Engineer: The target is a PepSY domain-containing protein from an Acidobacteriota bacterium.

Target sequence: MLDSEVQRWSAMSRDQLVSELHNLQAYEVEFDSKKYQVEVELLEKTGKYVHVMVAVDDGSLPASISPLTGTFIVSQPGEP

Starting antibody Fv, numbered sequentially along each chain: VH: QVQLQQSGTELKKPGASVKISCKATGYGSIFRPIEWIKQRPGHGLEWIGEIFPYYGRTNYNENFKGKATFTANTSSNTVYMQLSSLTSEDSAVYYCARRINPGALGYWGQGTLVTVSA VL: DIVMTQSQKFMSTSVGDRVSVTCKASQNVGDDLAWYQEKPGQSPKTLIYSATSRYSGVPDRFTGSASGTDFTLTITNVQSEDLAEYFCQQYYSYPDTFGGGTKLEIK

Predicted structure:
């Protein structure tokens, strides 16, 4: 579930990510008849890259173990 | 509230090395990069480079390749900069800093004075 | 490397005045530009990000503006605590680069 949300967001263009994430996005998804809370946040945006965090709370684990997180970086064209 | 706490003043001889620490506290510390900045009187501010502790990724200003090396201890939210083969030109205040969304350096450490003298 | 030029090394003004600190980029940096204030004996403090946006807690007498590669930090109703050095910085392209700084003196 976390991997699928990371894949979905990381497939967006840099411009789409900046537009969608000018504010933190919080929503619910249903997977395998269970509801998950998802938060997506822009960590940094420079002329060189955009850095995004996706966090998922599955509600089944103690607070000390959750949430699960994934991050990704989308580089601007021509950056190393 | 994010805070960056640096190690204290260093007095070194030419040819030695020094390792400066920067401990980050606050939200998302291991994911966010730490930037390193050099300030010498009369020479302004220079970006040395950055480390992304979570990814193990580093980017160095070409002028500091071979001079500066970044490492991290993610369990303690601490990054390090080692300066090698010190000369008097390495005498400066060194800052660690963290970007805010979007990308300006919103959080700065208190600075670490390094003095290199014979 | 992108060169950031602050052509005035120091400026003198009086309490209540309006002053403008300028910074020119050697090439396009979009709006990936910041302004910092460094008071004597203190670490730099962020004033402006994205060329025009005030950082949290910064008084609205500090204003950032841009025209092409020309960037300006304007301070209205200057206060005695504004005695500082002011730096611009681009974060558009590696390596990040800073202007040489402008020292503001308050008469």
């Amino acid at each position: 579930m976390l991997d699928s949300e990371v894949q979905r967001w990381s497939a967006m263009s840099r411009d789409q990510l900046v537009s969608e994430l000018h504010n933190l996005q919080a929503y619910e998804v249903e997977f395998d008849s269970k509801k998950y809370q998802v938060e997506v946040e822009l960590l940094e945006k420079t002329g060189k890259y955009v850095h995004v965090m996706v966090a998922v709370d599955d509600g089944s684990l103690p607070a000390s173990i959750s949430p699960l997180t994934g991050t990704f970086i989308v580089s601007q064209p021509g950056e190393p | 509230q994010v805070q960056l706490q640096q190690s204290g003043t260093e007095l070194k001889k030419p040819g030695a090395s020094v390792k400066i620490s920067c401990k980050a506290t606050g939200y998302g510390s291991i994911f966010r990069p730490i930037e390193w900045i050099k300030q010498r009187p009369g020479h302004g501010l220079e970006w040395i480079g950055e480390i992304f502790p979570y990814y193990g990724r580093t980017n160095y200003n070409e002028n500091f390749k071979g001079k500066a090396t970044f490492t991290a201890n993610t369990s303690s939210n601490t990054v390090y900069m080692q300066l090698s083969s010190l000369t008097s030109e390495d005498s400066a205040v060194y800052y660690c800093a963290r970007r805010i969304n979007p990308g300006a350096l919103g959080y700065w450490g208190q600075g670490t004075l390094v003095t290199v003298s014979a | 490397d992108i060169v950031m030029t602050q052509s005035q090394k120091f400026m003198s003004t009086s309490v209540g005045d309006r002053v403008s600190v300028t910074c020119k980029a050697s090439q396009n940096v979009g709006d990936d530009l910041a302004w910092y204030q460094e008071k004597p004996g203190q670490s730099p403090k962020t004033l402006i990000y994205s060329a025009t946006s005030r950082y949290s807690g910064v008084p609205d007498r500090f204003t950032g503006s841009a025209s092409g590669t020309d960037f300006t930090l304007t301070i209205t109703n200057v206060q005695s605590e504004d005695l500082a050095e002011y730096f611009c910085q681009q974060y558009y392209s590696y390596p990040d680069t800073f202007g040489g700084g402008t020292k503001l003196e308050i008469k």

Analyst: Every structure and binding outcome here is a computational judgment from a predicted interface, not a measurement.

Engineer: Weaker or stronger: the binder with heavy-chain Y55E?

Analyst: Weaker, by prediction. Tyr55, in CDR-H2, hydrogen-bonds to target His51 and Thr71 and rests against Ile73. Glutamate gives up the ring and adds a charge, which may be the cost, but the variant's placement is too uncertain to tell. The starting design remains the parent sequence.

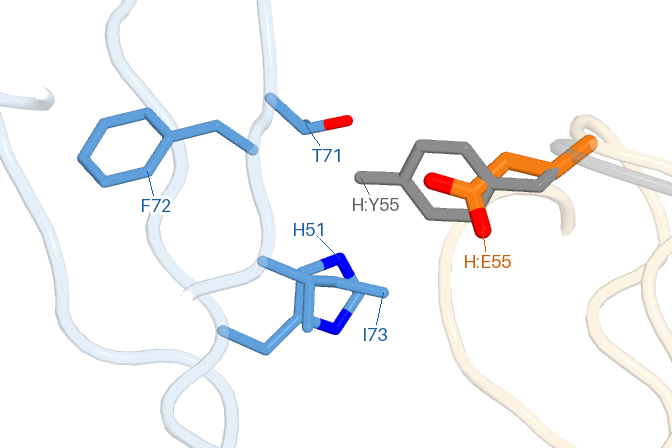
Heavy-chain Y55E on the parent's pose near target His51, Thr71 and Ile73, with the old side chain gray, the new orange and the target blue. The close-ups each come from a single predicted structure, whose polar contacts are dashed; the text goes by what most predictions agree on, which may be fewer bonds.

Engineer: Estimate whether heavy-chain F31M with light-chain S93V+Y94F improves, impairs or maintains binding.

Analyst: It likely impairs it. Heavy-chain Phe31, in CDR-H1, lies against target Met53 and Thr71. In CDR-L3, Tyr94 leans on target Lys48, while Ser93 only grazes the target. The variant loses a ring and two hydroxyls, but without a reliable pose none can be blamed.

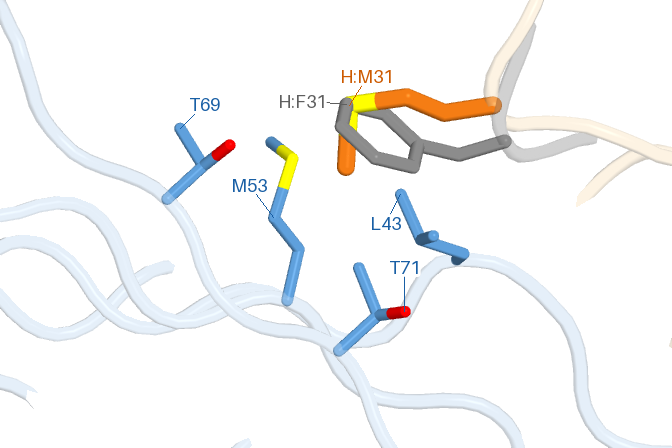
Heavy-chain F31M on the parent's pose, near target Met53, Thr69 and Thr71.

Engineer: Is binding lost with heavy-chain P33A and light-chain Y94S?

Analyst: Yes, predicted binding declines sharply. Heavy-chain Pro33 sits against target Glu44, and light-chain Tyr94 against target Lys48. Both replacements are smaller, and alanine may also loosen CDR-H1, though no dependable model shows that.

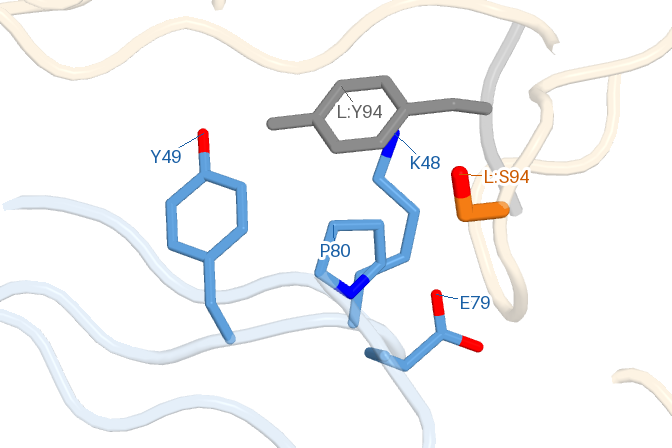
Light-chain Y94S near target Lys48, Glu79 and Pro80.

Engineer: How does heavy-chain Y27F+F52H+Y55N fare against the parent sequence?

Analyst: Far worse, in the prediction. Tyr27 touches target Met53, and Phe52 nestles among target Tyr49, His51 and Ile73, beside Tyr55. Smaller, polar residues at both 52 and 55 plausibly cover that patch poorly, but the new contacts are unresolved.

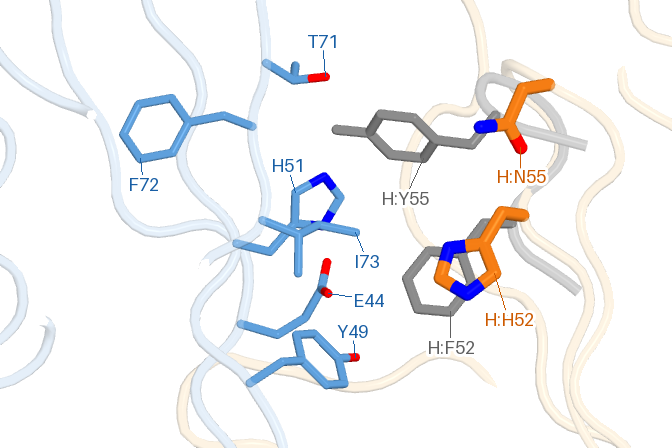
Heavy-chain F52H+Y55N on the parent's pose, near target Tyr49, His51, Thr71 and Ile73.

Engineer: Weaker or stronger with heavy-chain F52Y+G103L and light-chain D96E?

Analyst: Much weaker, as modelled. Phe52 gains a hydroxyl. Gly103, in CDR-H3, pairs its backbone with that of target Lys45, where leucine adds bulk. Light-chain Asp96 forms a salt bridge with target Lys48, and glutamate keeps the charge but alters its reach. Any of these could disturb the fit, and no clear pose emerges.

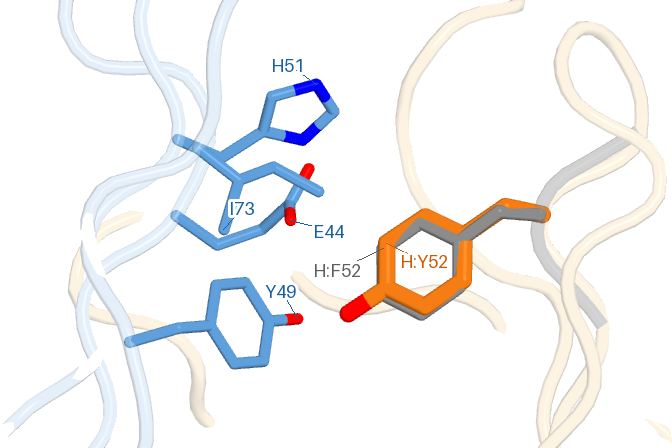
Heavy-chain F52Y on the parent's pose, near target Tyr49, His51 and Ile73.

Engineer: What is your estimate for heavy-chain G28A+Y55D with light-chain Y94L?

Analyst: It likely maintains binding, in a shifted pose. Heavy-chain 28 has no lasting contact either way, Asp55 loses the tyrosine's contacts, and light-chain Leu94 only brushes the target. Heavy-chain Ser29 now hydrogen-bonds to target Glu41, and heavy-chain Tyr54 meets target Met53, perhaps offsetting the losses. The parent sequence stays.

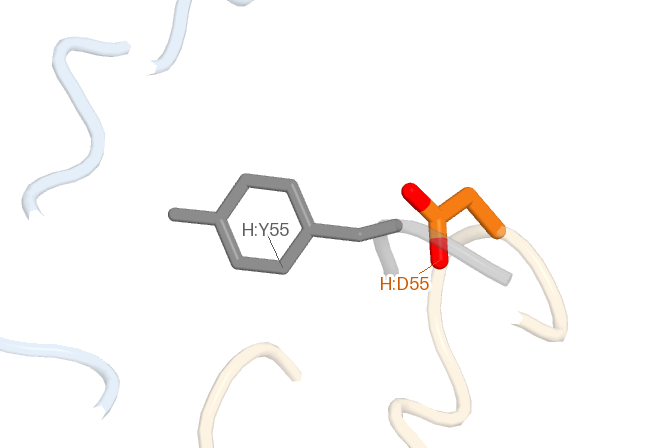
Heavy-chain Y55D, with the parent laid onto the new pose and no target residue close enough to draw.

Engineer: Does heavy-chain F31V+Y55H cost binding?

Analyst: Yes, predicted binding declines. Valine offers less surface than Phe31 to target Met53 and Thr71. Histidine can hydrogen-bond, but may not reach target His51 and Thr71 as Tyr55 does. The placement is too doubtful to confirm either idea.

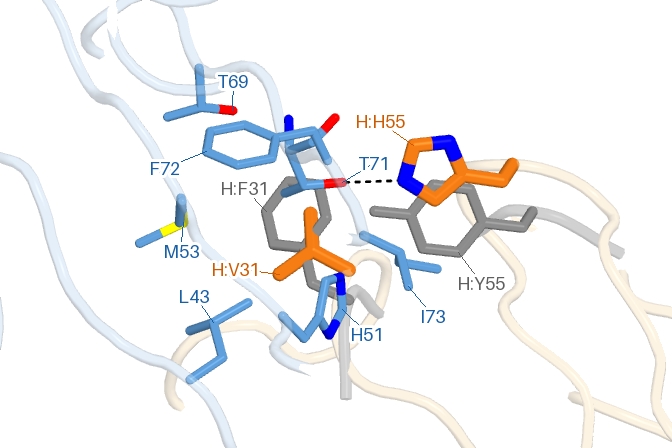
Heavy-chain F31V+Y55H near target His51, Met53, Thr71 and Ile73.

Engineer: How does heavy-chain Y55E+R57K compare with the parent sequence?

Analyst: It is predicted to fare better. Glu55 keeps the hydrogen bonds to target His51 and Thr71 and packs against both, as well as Ile73. Arg57 only skims target Ile73, whereas Lys57 hydrogen-bonds to the backbone of target Pro80. Heavy-chain Tyr54 also settles onto target Gly70 and Thr71.

Since Y55E alone is predicted weaker, lysine makes the difference in this pairing, perhaps by anchoring CDR-H2. R57K is not tested alone. This becomes the parent sequence.

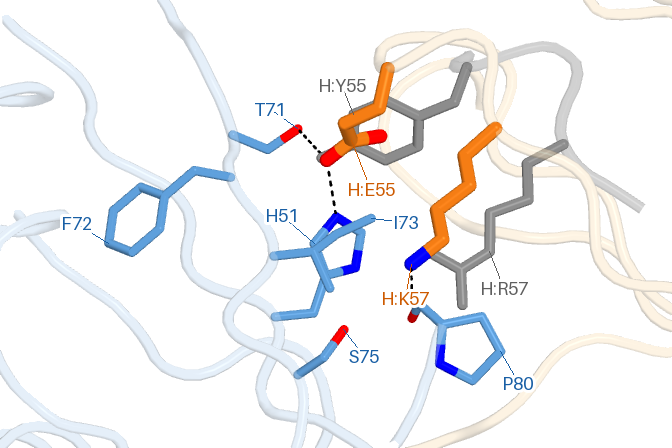
Heavy-chain Y55E+R57K near target His51, Thr71, Ile73 and Pro80.

Engineer: Weaker or stronger with heavy-chain E55R?

Analyst: Far weaker, by prediction. The binder adopts a different pose, where Arg55 still hydrogen-bonds to target His51 and forms a salt bridge with Glu44, but leaves Thr71 and Ile73. The long, positive side chain apparently cannot take glutamate's place, and the new salt bridge does not compensate.

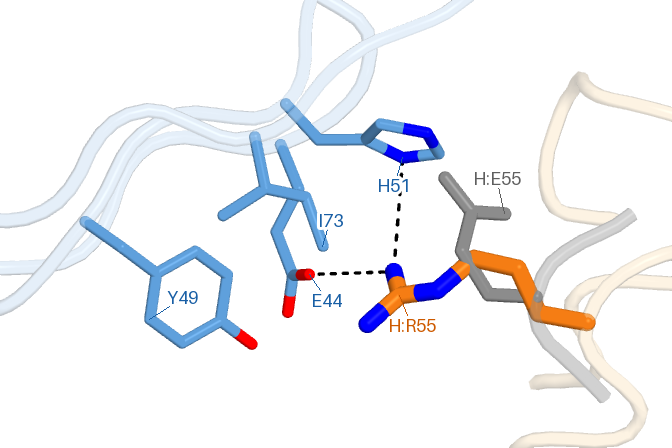
Heavy-chain E55R, with the parent laid onto the new pose, near target Glu44, His51 and Ile73.

Engineer: Does heavy-chain F52Y with light-chain S93T improve, impair or maintain binding?

Analyst: It likely impairs it greatly. Light-chain Ser93 hardly engages the target, so suspicion falls on the hydroxyl added at heavy-chain 52, which might crowd target Tyr49, His51 and Ile73. That is only an inference, given two substitutions and no trustworthy pose.

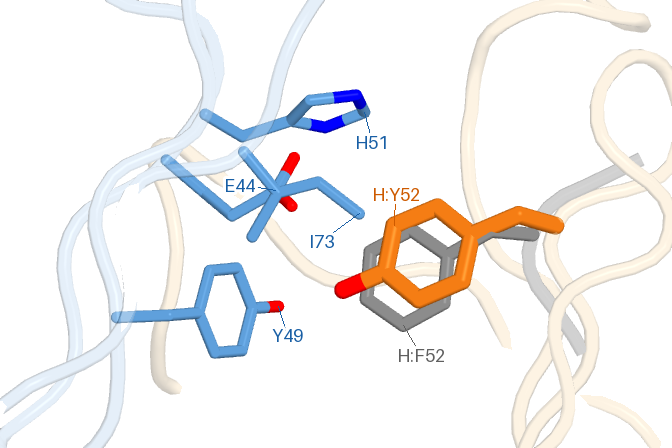
Heavy-chain F52Y on the parent's pose, near target Glu44, Tyr49, His51 and Ile73.

Engineer: Is binding lost with heavy-chain E50R+R99L?

Analyst: Yes, modelled binding declines. Glu50, in CDR-H2, scarcely meets target Tyr49. Arg99, in CDR-H3, lies on target Glu44 and Thr46, though near the like charge of Lys48. In a different pose, Arg50 forms a salt bridge with target Glu44, and Leu99 keeps Glu44 but loses Thr46. Better charge matching on paper seems not to repay the rearrangement.

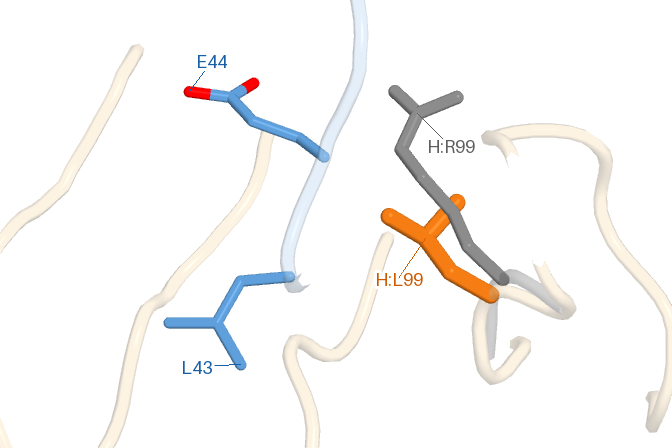
Heavy-chain R99L, with the parent laid onto the new pose, near target Leu43 and Glu44.

Engineer: How does heavy-chain E55D fare?

Analyst: Far worse, as computed. Asp55 keeps the charge but makes no stable contact, and neighboring Tyr54 leaves target Gly70. One methylene shorter than glutamate, it probably cannot reach target His51 and Thr71. It also makes no lasting contact in the earlier Y55D variant, where a shifted pose may compensate.

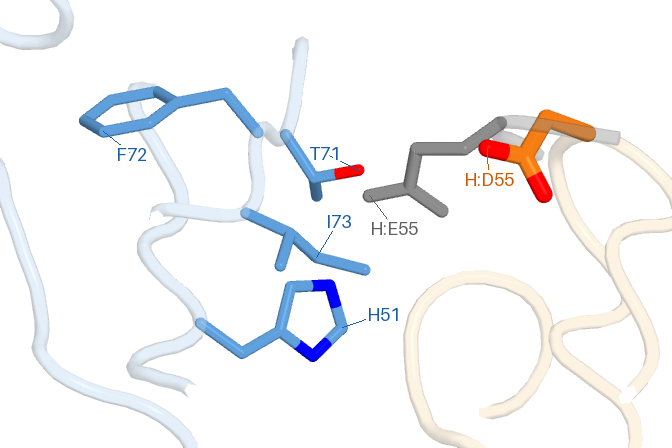
Heavy-chain E55D near target His51, Thr71 and Ile73.

Engineer: Weaker or stronger with heavy-chain F52L+R99Y and light-chain Y91W?

Analyst: Much weaker in the model, and the pose shifts. Leu52 retains only target His51 of phenylalanine's partners, and Tyr99 loses target Thr46. Light-chain Tyr91 rests on target Thr46 and bonds backbone to backbone with Gly47, whereas Trp91 makes only glancing contact. The larger rings apparently fit less well, but the blame cannot be divided.

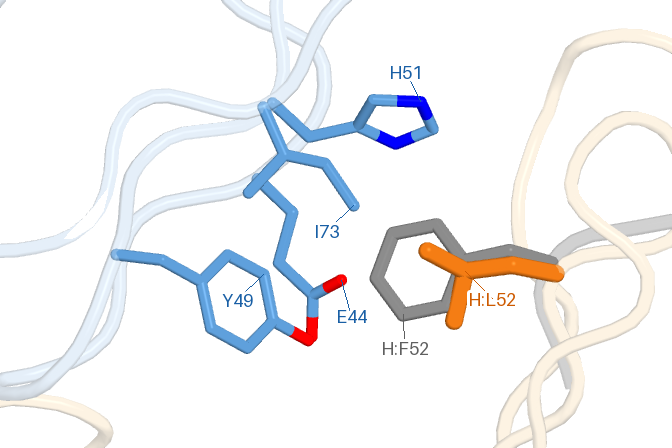
Heavy-chain F52L, with the parent laid onto the new pose, near target Tyr49, His51 and Ile73.

Engineer: What do you expect of heavy-chain G103P?

Analyst: It likely impairs binding severely. Gly103 only lightly touches target Glu44, Lys45 and Thr46 in this parent, while proline packs against them. Yet heavy-chain Asn101 and Pro102 lose their hydrogen bonds to the backbone of target Leu42, Leu43 and Lys45. Proline is rigid and lacks an amide hydrogen, so it probably stops CDR-H3 from lining up with this strand.

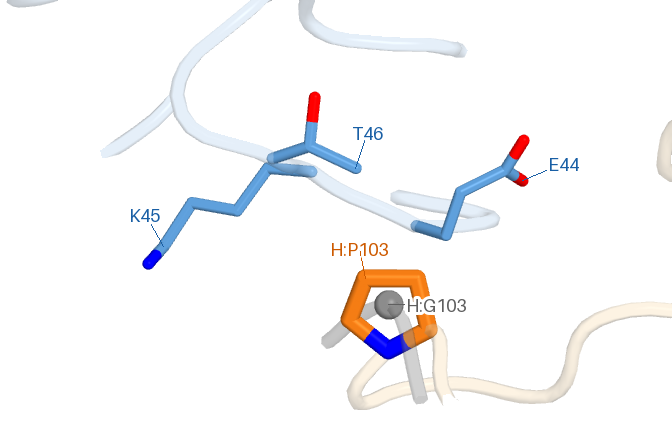
Heavy-chain G103P near target Glu44, Lys45 and Thr46.

Engineer: Is binding lost with heavy-chain P102R?

Analyst: No, the prediction is a gain. Pro102's backbone hydrogen bond with target Lys45 goes, and arginine puts a like charge near that lysine. However, heavy-chain Asn101 and Gly103 now both pair with its backbone, Asn101 giving up its bonds to target Leu42 and Leu43. Heavy-chain Tyr54 gains a hydrogen bond to the backbone of target Thr69. The benefit probably comes from freeing the loop of proline, rather than from arginine's charge. This is the new parent sequence.

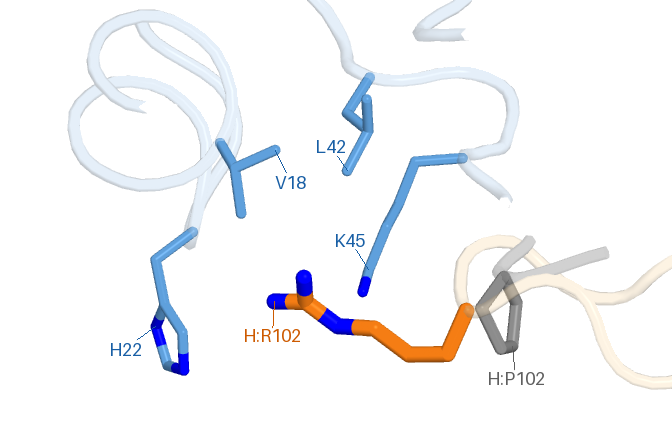
Heavy-chain P102R near target Val18, His22, Leu42 and Lys45.

Engineer: How does heavy-chain F52L with light-chain Y92K+S93T fare?

Analyst: Far worse, by prediction. Leucine removes the ring lying among target Tyr49, His51 and Ile73. Light-chain Tyr92 and Ser93 are marginal contacts, but Lys92 could bring positive charge near target Lys48. The pose is too uncertain to separate these effects.

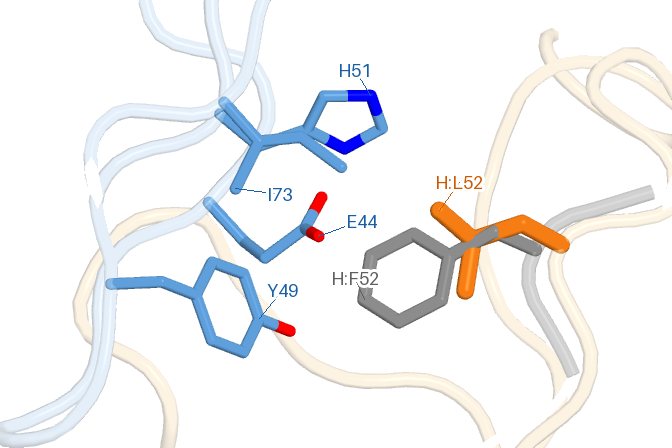
Heavy-chain F52L on the parent's pose, near target Tyr49, His51 and Ile73.

Engineer: Weaker or stronger with heavy-chain P33H and light-chain S93E?

Analyst: Much weaker, as predicted. Heavy-chain Pro33 fits against target Glu44 and His51, and histidine changes both its bulk and its backbone restraint. Light-chain Glu93 could repel target Glu79. No credible pose is available to check either explanation.

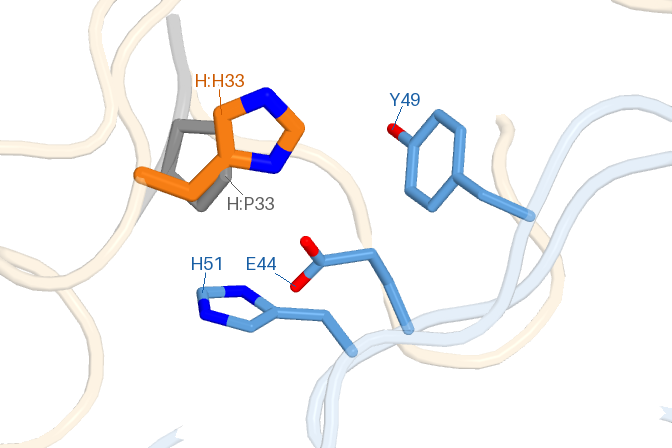
Heavy-chain P33H near target Glu44, Tyr49 and His51.

Engineer: Estimate the effect of heavy-chain F31Y+R102E with light-chain Y94S.

Analyst: It likely improves binding. Heavy-chain Phe31 has no consistent contact in this parent, whereas Tyr31 lies across target Met53, Thr69 and Thr71. Glu102 removes the like charge near target Lys45, though it only grazes that residue. Light-chain Ser94 trades tyrosine's packing on target Lys48, Glu79 and Pro80 for backbone and side-chain hydrogen bonds to Glu79.

No substitution can take sole credit. Y94S also appears in a far weaker prediction alongside heavy-chain P33A, so context matters. All three are kept.

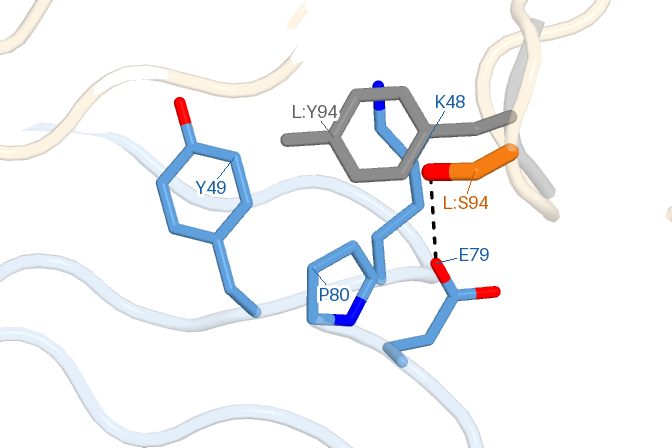
Light-chain Y94S near target Lys48, Tyr49, Glu79 and Pro80.

Engineer: Which design is best overall?

Analyst: That last one, with heavy-chain F31Y+Y55E+R57K+P102E and light-chain Y94S relative to the start. Its predicted binding is far better than the starting design's, and its interface is modelled with confidence.

Final sequence: VH: QVQLQQSGTELKKPGASVKISCKATGYGSIYRPIEWIKQRPGHGLEWIGEIFPYEGKTNYNENFKGKATFTANTSSNTVYMQLSSLTSEDSAVYYCARRINEGALGYWGQGTLVTVSA VL: DIVMTQSQKFMSTSVGDRVSVTCKASQNVGDDLAWYQEKPGQSPKTLIYSATSRYSGVPDRFTGSASGTDFTLTITNVQSEDLAEYFCQQYYSSPDTFGGGTKLEIK

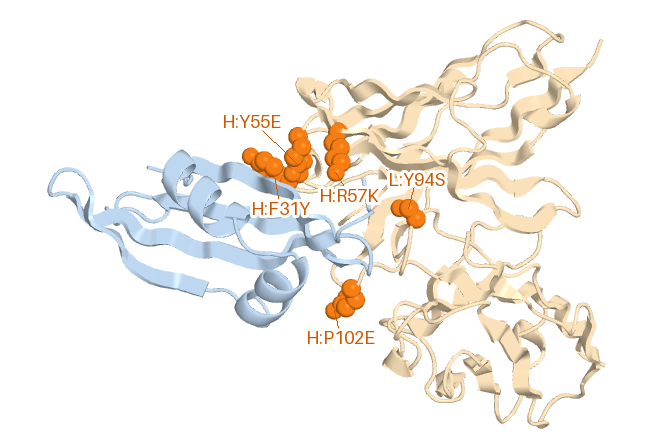
The final complex, with the target pale blue, the binder pale orange and side chains that differ from the start as orange spheres.

Engineer: What does this target want from a binder?

Analyst: The predictions favor aromatic cover on its strands: heavy-chain Tyr31 over target Met53, Thr69 and Thr71, Tyr54 over target Gly70 and Thr71, and Phe52 among target Tyr49, His51 and Ile73. Heavy-chain 55 needs the reach to hydrogen-bond to target His51 and Thr71, which glutamate supplies when paired with Lys57.

Along target Leu43 to Lys48, they favor backbone pairing through heavy-chain Asn101 and Gly103 and light-chain Tyr91 and Tyr92. Heavy-chain Arg32, Pro33 and Arg99 add packing, light-chain Asp96 supplies an acid for target Lys48, and light-chain Ser94 offers a small polar partner for target Glu79.

They disfavor proline at heavy-chain 102 or 103, aspartate or arginine in place of Glu55, and new salt bridges that come with a different pose. Every variant replacing heavy-chain Phe52 or Pro33 is predicted far weaker, although always alongside other substitutions, so keeping both is the cautious choice.